Mutational analysis of a minibinder for ribosome-binding factor A

A methionine on a helix near the C-terminus of ribosome-binding factor A, from a Gammaproteobacteria bacterium, lay at the center of the site addressed by a 93-residue minibinder. All interfaces described here were computer models, and effects on binding were predicted by evaluating those models, not measured.

Target sequence: MPNEFTINKKVEVKIQRILSELLSLKVSDPRLKNVIISEVRVTKDISTAKVYFLILNQQNKAKQIESVLRKATGFLKKEMSAQLNLKKLPNLIFIYDTKEQDALYMNKLIDKTIMNDQKNK

Starting binder sequence: NEEEKKIRKKRFLELVELVRELVDLFDEKGLDEDDPEVIAQKKKVEDLVKKMKNATESENLLIEVFELFLKSRLKAKTADSILDRIEKYVKAN

Co-folded model of the target and the binder:
């Protein structure tokens, strides 16, 4: 039997590619023009796909874009079904990707810690 | 006092290692937050953070970083870089 890890990785890559193409070619909503799919992670049973997204030059609109994507889930699943060979399509959960922002903030806290210690010395 | 400082330093270094293990485990499990091993490791981090209450302002900033690791999805390489910075600071102070 195929390895679950290998199958899930193939599904994740395929979903990322399909969604990126759909957002670029088939979705006309201008609010989604600057959306980039950065990562897809599926559960072991492929019942849910966490779809991480970035927004070019419009970070402050993450909640608005997340809502637009959530409302478009039905359309996106329908278009995906033509390209995926799965018995059951995963539920799509769109998550704003904060990895870069989190790292910058953590490093800023460490910078502040070091500066506070230097002031006391 | 010096004995309290040694205990807190030891706890910070322990916390660094628990978080390194969490990040590695998270990556191994495909970022599955519902994995029992991930949940158990998060609890170890949370429990140690609770023991470190009433810390100095500088210590509270570091505790905030550890708490952020519980929620963040950083790549292992980036997480290690940040944790190395914390470890270096703790060992020096």
């Amino acid at each position: 039997m195929p390895n679950e890890f290998t199958i899930n990785k193939k599904v994740e890559v395929k979903i990322q590619r399909i969604l990126s193409e759909l957002l670029s070619l088939k979705v006309s909503d201008p609010r989604l023009k600057n959306v980039i799919i950065s990562e897809v992670r599926v559960t072991k049973d492929i019942s849910t796909a966490k779809v991480y997204f970035l927004i070019l030059n419009q970070q402050n609109k993450a909640k608005q874009i997340e809502s637009v994507l959530r409302k478009a889930t039905g359309f996106l699943k329908k278009e995906m079904s033509a390209q995926l060979n799965l018995k059951k399509l995963p539920n799509l959960i769109f998550i704003y990707d904060t990895k870069e922002q989190d790292a910058l903030y953590m490093n800023k806290l460490i910078d502040k810690t070091i500066m506070n210690d230097q002031k006391n010395k | 006092n010096e004995e309290e400082k040694k205990i807190r330093k030891k706890r910070f270094l322990e916390l660094v290692e628990l978080v390194r293990e969490l990040v590695d485990l998270f990556d191994e499990k495909g970022l599955d937050e519902d994995d029992p091993e991930v949940i158990a490791q998060k609890k170890k981090v949370e429990d140690l953070v609770k023991k470190m209450k009433n810390a100095t302002e500088s210590e509270n900033l570091l505790i905030e970083v550890f708490e952020l690791f519980l929620k963040s999805r950083l790549k292992a390489k980036t997480a290690d870089s940040i944790l190395d910075r914390i470890e270096k600071y703790v060992k020096a102070n």

That methionine, target Met106, was surrounded by binder Val65, Leu68 and Phe69 from helix 3, Leu74 from the following loop, and Ile82 from helix 4. The two binder helices continued along the target helix past Leu109, Ile110 and Thr113, while binder loops reached Arg41 and Tyr52 of the target. Each variant was built on the best design so far, the incumbent, and compared with it.

L61M+R85Y left predicted affinity about the same, and the starting design stayed in place. In helix 4, binder Arg85 had hydrogen-bonded to target Asn107 and formed a salt bridge with Asp111. Tyrosine instead hydrogen-bonded to Asp111 and extended the packing from Ile110 to Ile114, possibly an even trade. Binder Met61 kept target Lys112 and exchanged Thr113 for Leu109 and Asn116.

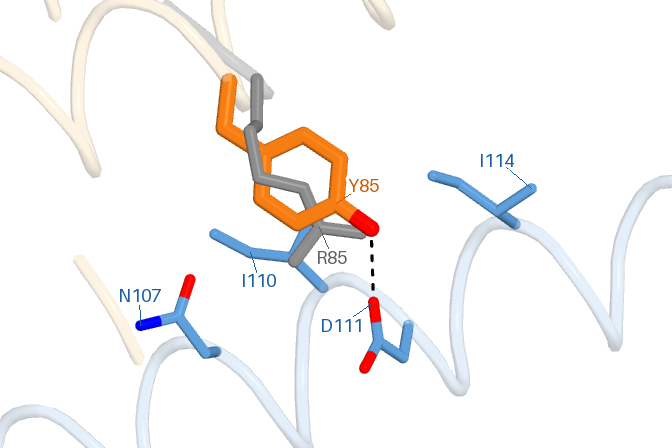
R85Y beside target Asn107, Ile110, Asp111 and Ile114, with the old side chain gray, the new one orange and the target blue. Only one of the repeated predictions is pictured each time, with dashes for its possible hydrogen bonds; only those that persist from model to model count as bonds in the text.

L62A+I82T was predicted to destabilize the complex severely, and no reliable binding pose emerged. Binder Leu62 had rested on target Thr113, and Ile82 on Ala103 and Met106. Both replacements were smaller and threonine was also polar, so hydrophobic packing probably suffered, although the two effects could not be separated.

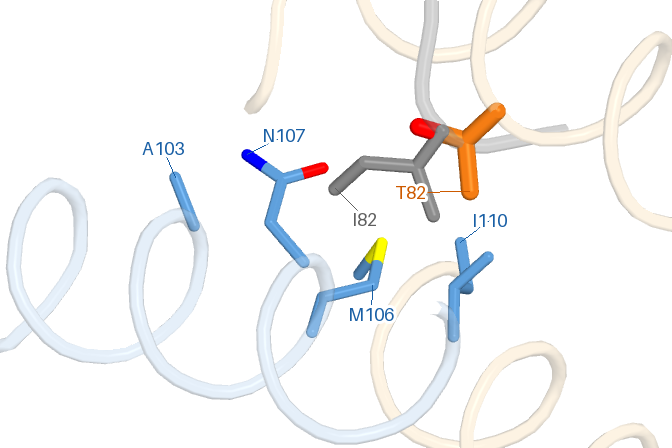
I82T with target Ala103, Met106, Asn107 and Ile110.

With S58N+L68M, the modelled interaction was essentially unchanged. Binder Ser58 in helix 3 had only grazed the target, whereas asparagine hydrogen-bonded to Asn116, Asp117 and the backbone of Thr113. Binder Met68 retained the leucine's contacts with target Tyr105 and Met106 and added Asp102. The extra contacts brought no net benefit, perhaps because exposed polar groups already bond well to water.

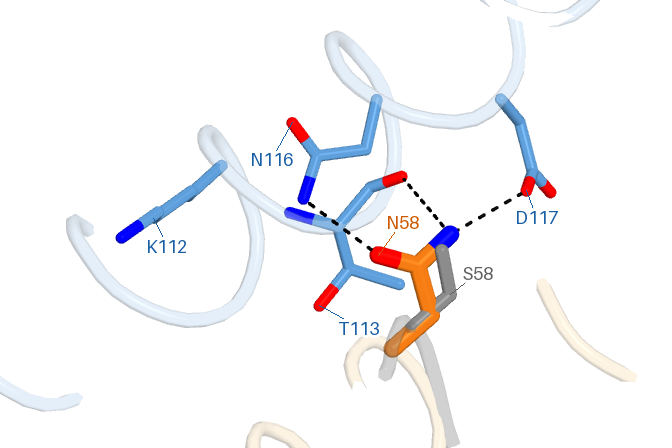
S58N with target Lys112, Thr113, Asn116 and Asp117.

R85Y+Y89S was predicted to impair binding greatly and gave no dependable pose. In helix 4, binder Tyr89 had lain against target Thr113 and Asp117, a surface that serine was too short to cover in the same way. Since R85Y had been tolerated alongside L61M, loss of the ring at position 89 was the likelier cause.

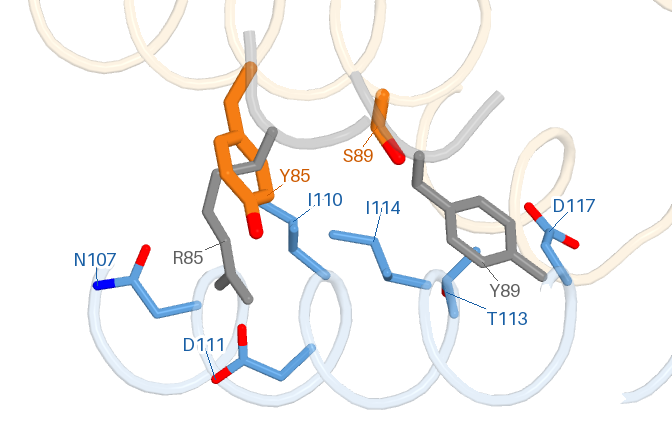
R85Y+Y89S with target Asn107, Ile110, Asp111, Thr113, Ile114 and Asp117.

Predicted affinity was lower for L74Y+R85Y. Binder Leu74 had reached from its loop to target Lys99, Ala103 and Met106, and the tyrosine lost Ala103. Binder Tyr85 again packed against target Ile110 and Ile114, but this time made no hydrogen bond to Asp111. A poorer fit of the ring at 74, the missing polar bonds at 85, or both could have been responsible.

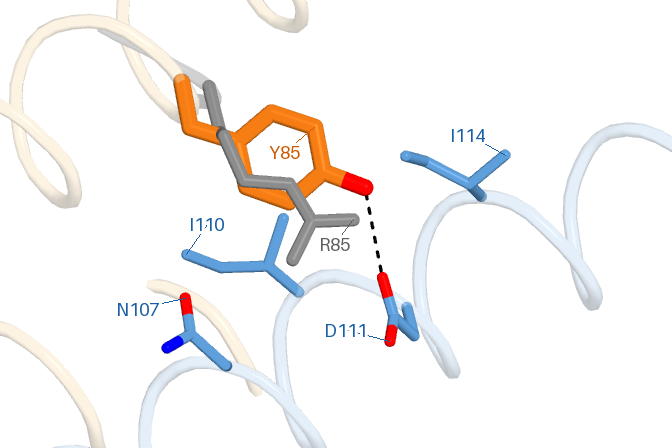
R85Y with target Asn107, Ile110, Asp111 and Ile114.

I86E+N93G made the modelled interaction far weaker, with no trustworthy pose. Binder Ile86 in helix 4 had packed against target Ile110, and the terminal Asn93 had hydrogen-bonded to Lys121. Glycine removed that side chain, but placing a carboxylate in a hydrophobic contact was plausibly the greater cost.

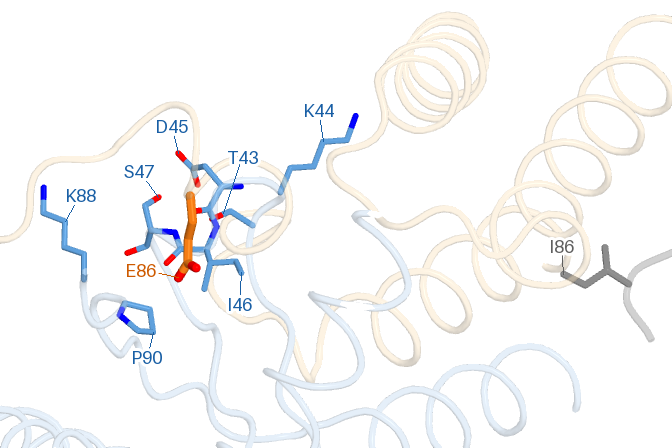
I86E, with the variant laid onto the earlier design's pose, near target Thr43, Lys44, Asp45 and Ile46.

R73P+I82M had little net effect on predicted binding and was not retained. Binder Arg73, in the loop after helix 3, had hydrogen-bonded to target Tyr52 and leaned on Lys99. Proline gave up both, and its backbone bonded to target Arg41. Binder Met82 kept target Ala103 and Met106 and also reached Asn107 and Ile110, suggesting that a flexible hydrophobic side chain could fit there.

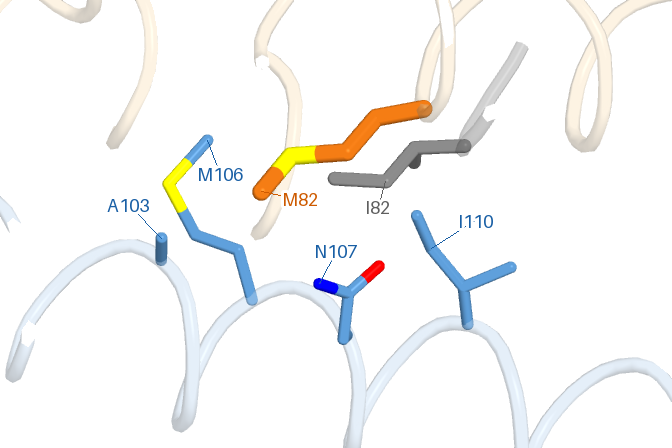
I82M with target Ala103, Met106, Asn107 and Ile110.

L31F+L61E was likewise neutral for predicted affinity. The binder's loop residue Leu31 had touched target Arg41, whereas phenylalanine found no consistent partner. Binder Glu61 stayed against target Lys112 and traded Thr113 for Leu109. Tolerance of both methionine and glutamate suggested that position 61 lay at the rim, where a charge could remain solvated.

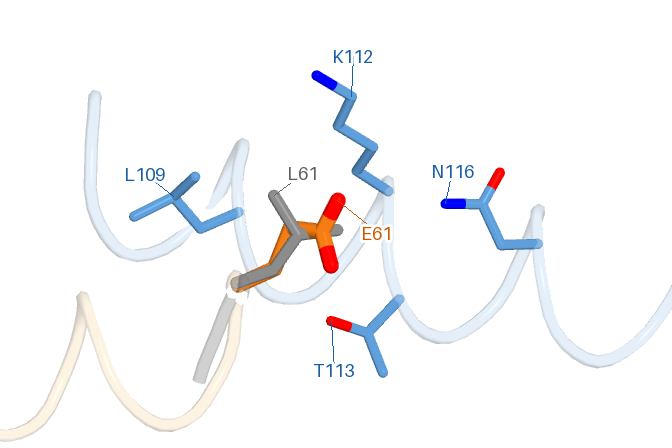
L61E with target Leu109, Lys112, Thr113 and Asn116.

L61F+I86K was predicted to destabilize the complex sharply, leaving no credible pose. Position 61 had accepted other side chains, though not yet an aromatic one. At 86, a charge again replaced the isoleucine facing target Ile110, and the similar results with opposite charges pointed toward a need for nonpolar packing.

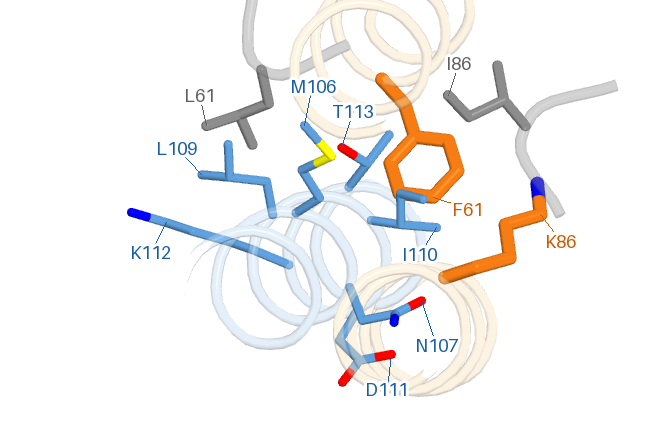
L61F+I86K, with the variant laid onto the earlier design's pose, near target Met106, Leu109, Ile110, Lys112 and Thr113.

E28K+Y89F was predicted to improve binding and became the incumbent. Binder Phe89 preserved the tyrosine's packing on target Thr113 and Asp117 and added Ile114, while binder Leu74 lost contact with target Ala103. Removing the hydroxyl may have let the ring settle against a nonpolar neighbor. Neither glutamate nor lysine at position 28 in helix 1 made lasting contact with the target, but a contribution from that charge reversal could not be excluded.

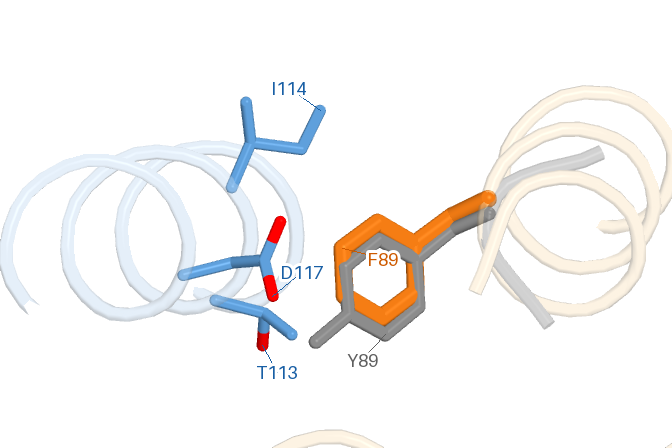
Y89F with target Thr113, Ile114 and Asp117.

Against this new incumbent, R85M+F89Q gave much lower predicted affinity and no reliable pose. Methionine could not reproduce the bonds from binder Arg85 to target Asn107 and Asp111, and glutamine replaced the ring covering Thr113, Ile114 and Asp117. As with Y89S, the result was consistent with a need for an aromatic residue at 89, though position 85 had changed on both occasions.

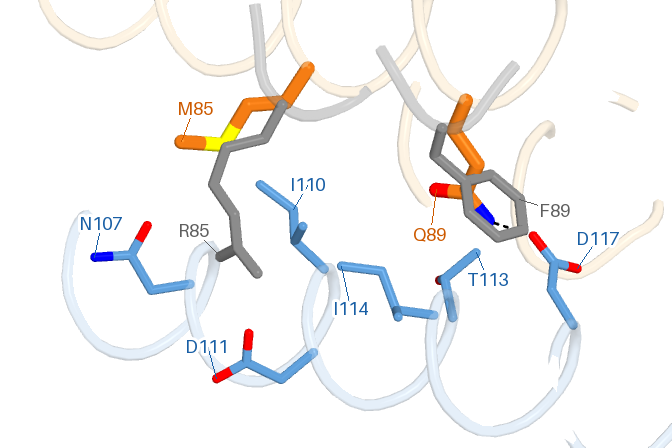
R85M+F89Q with target Asn107, Ile110, Asp111, Thr113, Ile114 and Asp117.

The modelled interaction became weaker with L31Q+L62F. Binder Leu31 had made a backbone hydrogen bond to target Arg41, where glutamine only packed. Binder Phe62 added target Ile110 to the Thr113 contact. Farther away, binder Asp32 and Lys75 lost their salt bridges to target Lys50 and Glu39, and binder Arg73 took over Glu39. This rearrangement of the loops may have outweighed the added packing.

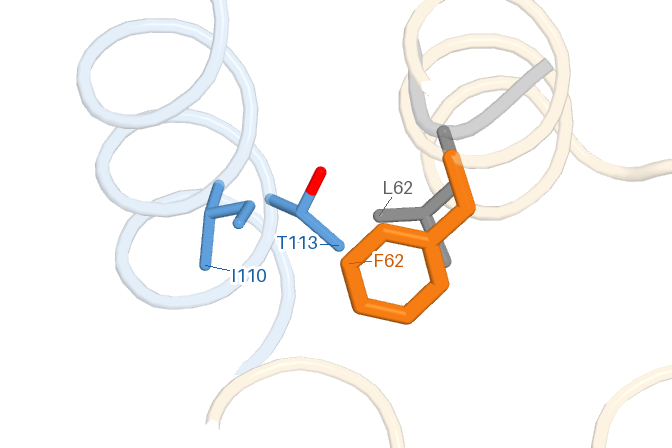
L62F with target Ile110 and Thr113.

R73Y+I82W was predicted to impair binding substantially. Binder Tyr73 lacked the arginine's hydrogen bond to target Tyr52 and scarcely reached Arg41. Binder Trp82 kept target Met106 but lost Ala103. Binder Phe69 also left target Met106, and binder Arg85 lost its bond to the backbone of target Asn107. The rigid indole was probably too bulky for a space that had accommodated isoleucine and methionine.

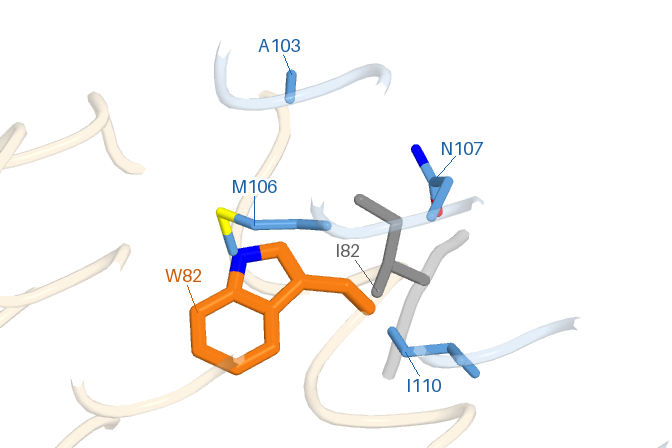
I82W with target Ala103, Met106, Asn107 and Ile110.

D32V+K75P was predicted to stabilize the complex and replaced the incumbent, so E28K and Y89F were carried forward with it. Both loop mutations removed salt bridges, from binder Asp32 to target Lys50 and from binder Lys75 to target Glu39. Instead, Val32 packed against target Lys44 and Pro75 against target Lys99. Binder Glu33 gained a salt bridge to target Arg41, and binder Asp34 met target Thr43 and hydrogen-bonded to the Lys44 backbone. The benefit may have come from better seating of the loops, with proline limiting flexibility, but neither mutation was tested alone.

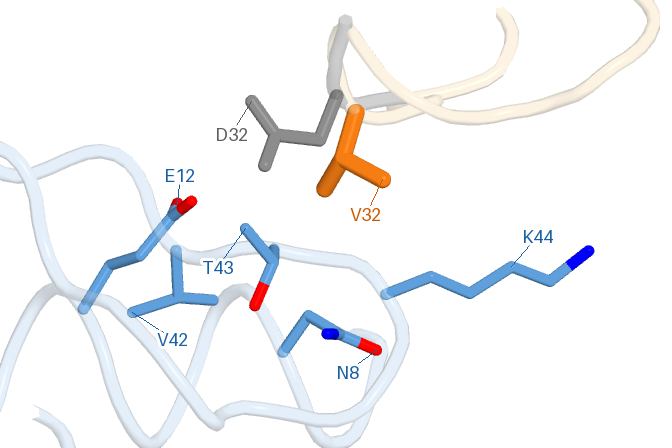
D32V, with the old binder laid onto the new pose, near target Asn8, Glu12, Val42, Thr43 and Lys44.

Relative to that design, F26R+K29Q lowered predicted affinity. Both positions lay in helix 1, at the margin of the interface. Binder Phe26 had no regular target partner and arginine just brushed target Arg41, while position 29 shifted a glancing contact from target Met1 to Thr6. Binder Pro75 also lost target Lys99. These small changes did not clearly explain the decline.

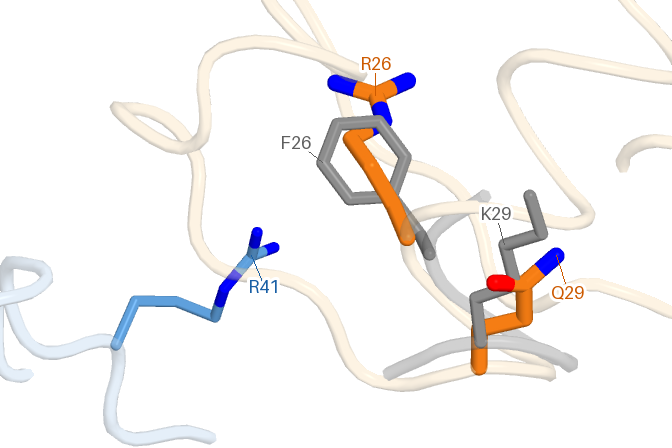
F26R+K29Q with target Arg41.

E33Q+I86W weakened the modelled interaction drastically, and no pose could be assigned with confidence. Binder Glu33 had formed salt bridges with target Arg41 and Lys50, which neutral glutamine could not maintain. Tryptophan was hydrophobic but far larger than the isoleucine facing target Ile110, so size as well as polarity may have mattered at position 86.

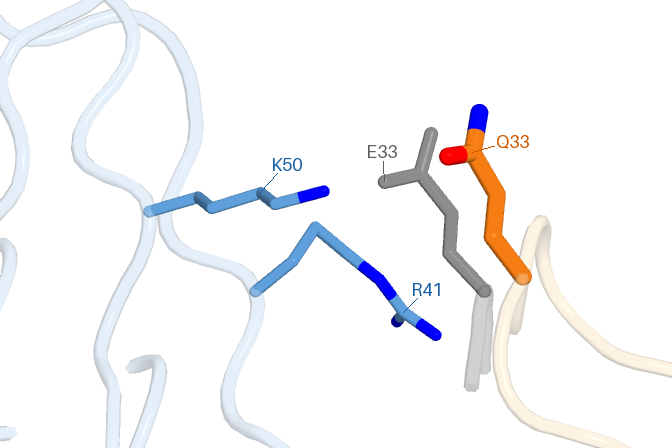
E33Q with target Arg41 and Lys50.

Predicted affinity also fell steeply with K28Y+I82T, again without a dependable pose. Binder Lys28 had no sustained target contact, whereas Ile82 packed against target Ala103 and Met106. Because I82T had now accompanied a large loss with two different partners, a small polar residue at this hydrophobic position was the likelier cause.

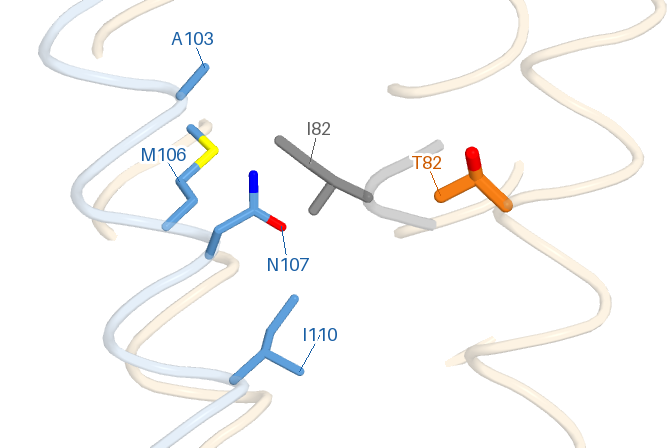
I82T, with the variant laid onto the earlier design's pose, near target Ala103, Met106, Asn107 and Ile110.

D34W+V65I was predicted to destabilize the complex heavily and yielded no convincing pose. Binder Asp34 had fitted against target Thr43 and Lys44 and bonded to the latter's backbone, a role poorly suited to tryptophan. Binder Val65 had sat against target Met106 and Leu109, where even one additional carbon might have caused crowding. Either mutation could have accounted for the loss.

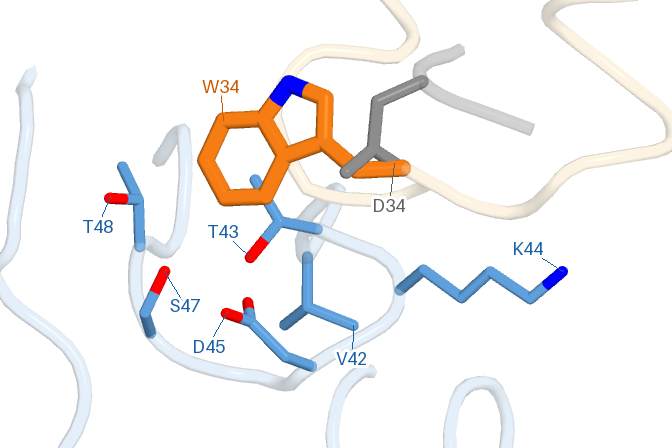
D34W, with the variant laid onto the earlier design's pose, near target Val42, Thr43, Lys44 and Asp45.

S72A+R73P was predicted to impair binding markedly. Alanine removed the hydrogen bond from binder Ser72 to target Asp102. Proline kept the backbone bond to target Arg41 but gave up the salt bridge from binder Arg73 to target Glu39. In the other loop, binder Val32 and Asp35 lost target Lys44, and Glu33 lost target Arg41. R73P had been tolerated with I82M in the starting design, so the damage may have reflected S72A or a greater reliance on arginine once Lys75 no longer paired with target Glu39.

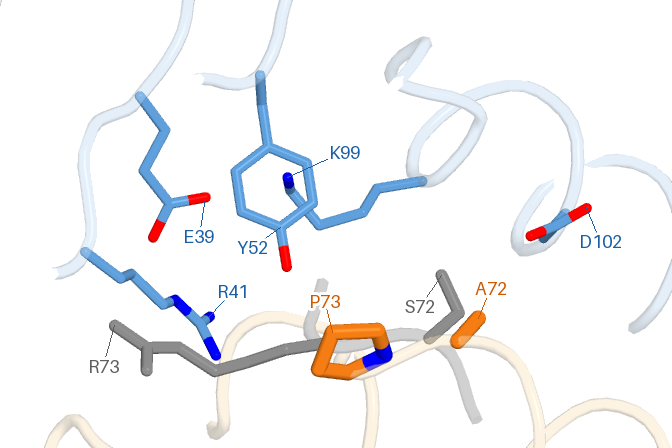
S72A+R73P with target Glu39, Arg41, Tyr52, Lys99 and Asp102.

The best design overall therefore carried E28K+D32V+K75P+Y89F. Its interface was modelled with confidence, and its predicted affinity was higher than that of the starting design.

Final binder sequence: NEEEKKIRKKRFLELVELVRELVDLFDKKGLVEDDPEVIAQKKKVEDLVKKMKNATESENLLIEVFELFLKSRLPAKTADSILDRIEKFVKAN

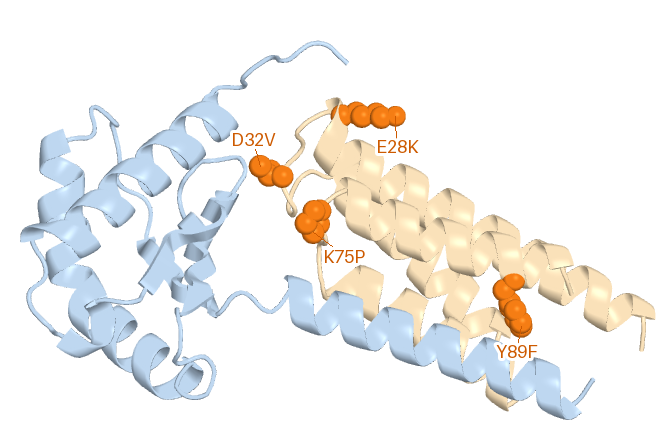
The final complex, with the target pale blue, the binder pale orange and the side chains that differ from the start shown as orange spheres.

Taken together, the predictions favored a closely fitted hydrophobic surface along the target helix. Binder Val65, Leu68, Phe69, Leu74 and Ile82 enclosed target Met106, Ile86 met Ile110, and Leu62 and Phe89 covered Thr113, with the ring extending to Ile114. Medium-sized nonpolar side chains appeared best at 82 and 86, and an aromatic one at 89. Positions 58 and 61 at the rim were more permissive, and Arg85, bonded to target Asn107 and Asp111, could give way to tyrosine in one context.

In the binder loops, the predictions favored acidic residues at 33 to 35 facing target Arg41, Lys44 and Lys50, a hydrogen-bond donor at 72 for Asp102, and arginine at 73 for Glu39, together with Val32 and Pro75 against target lysines. They argued against threonine or tryptophan at 82, charge or bulk at 86, and nonaromatic polar residues at 89. Because mutations were always made in pairs, each of these preferences remained an inference.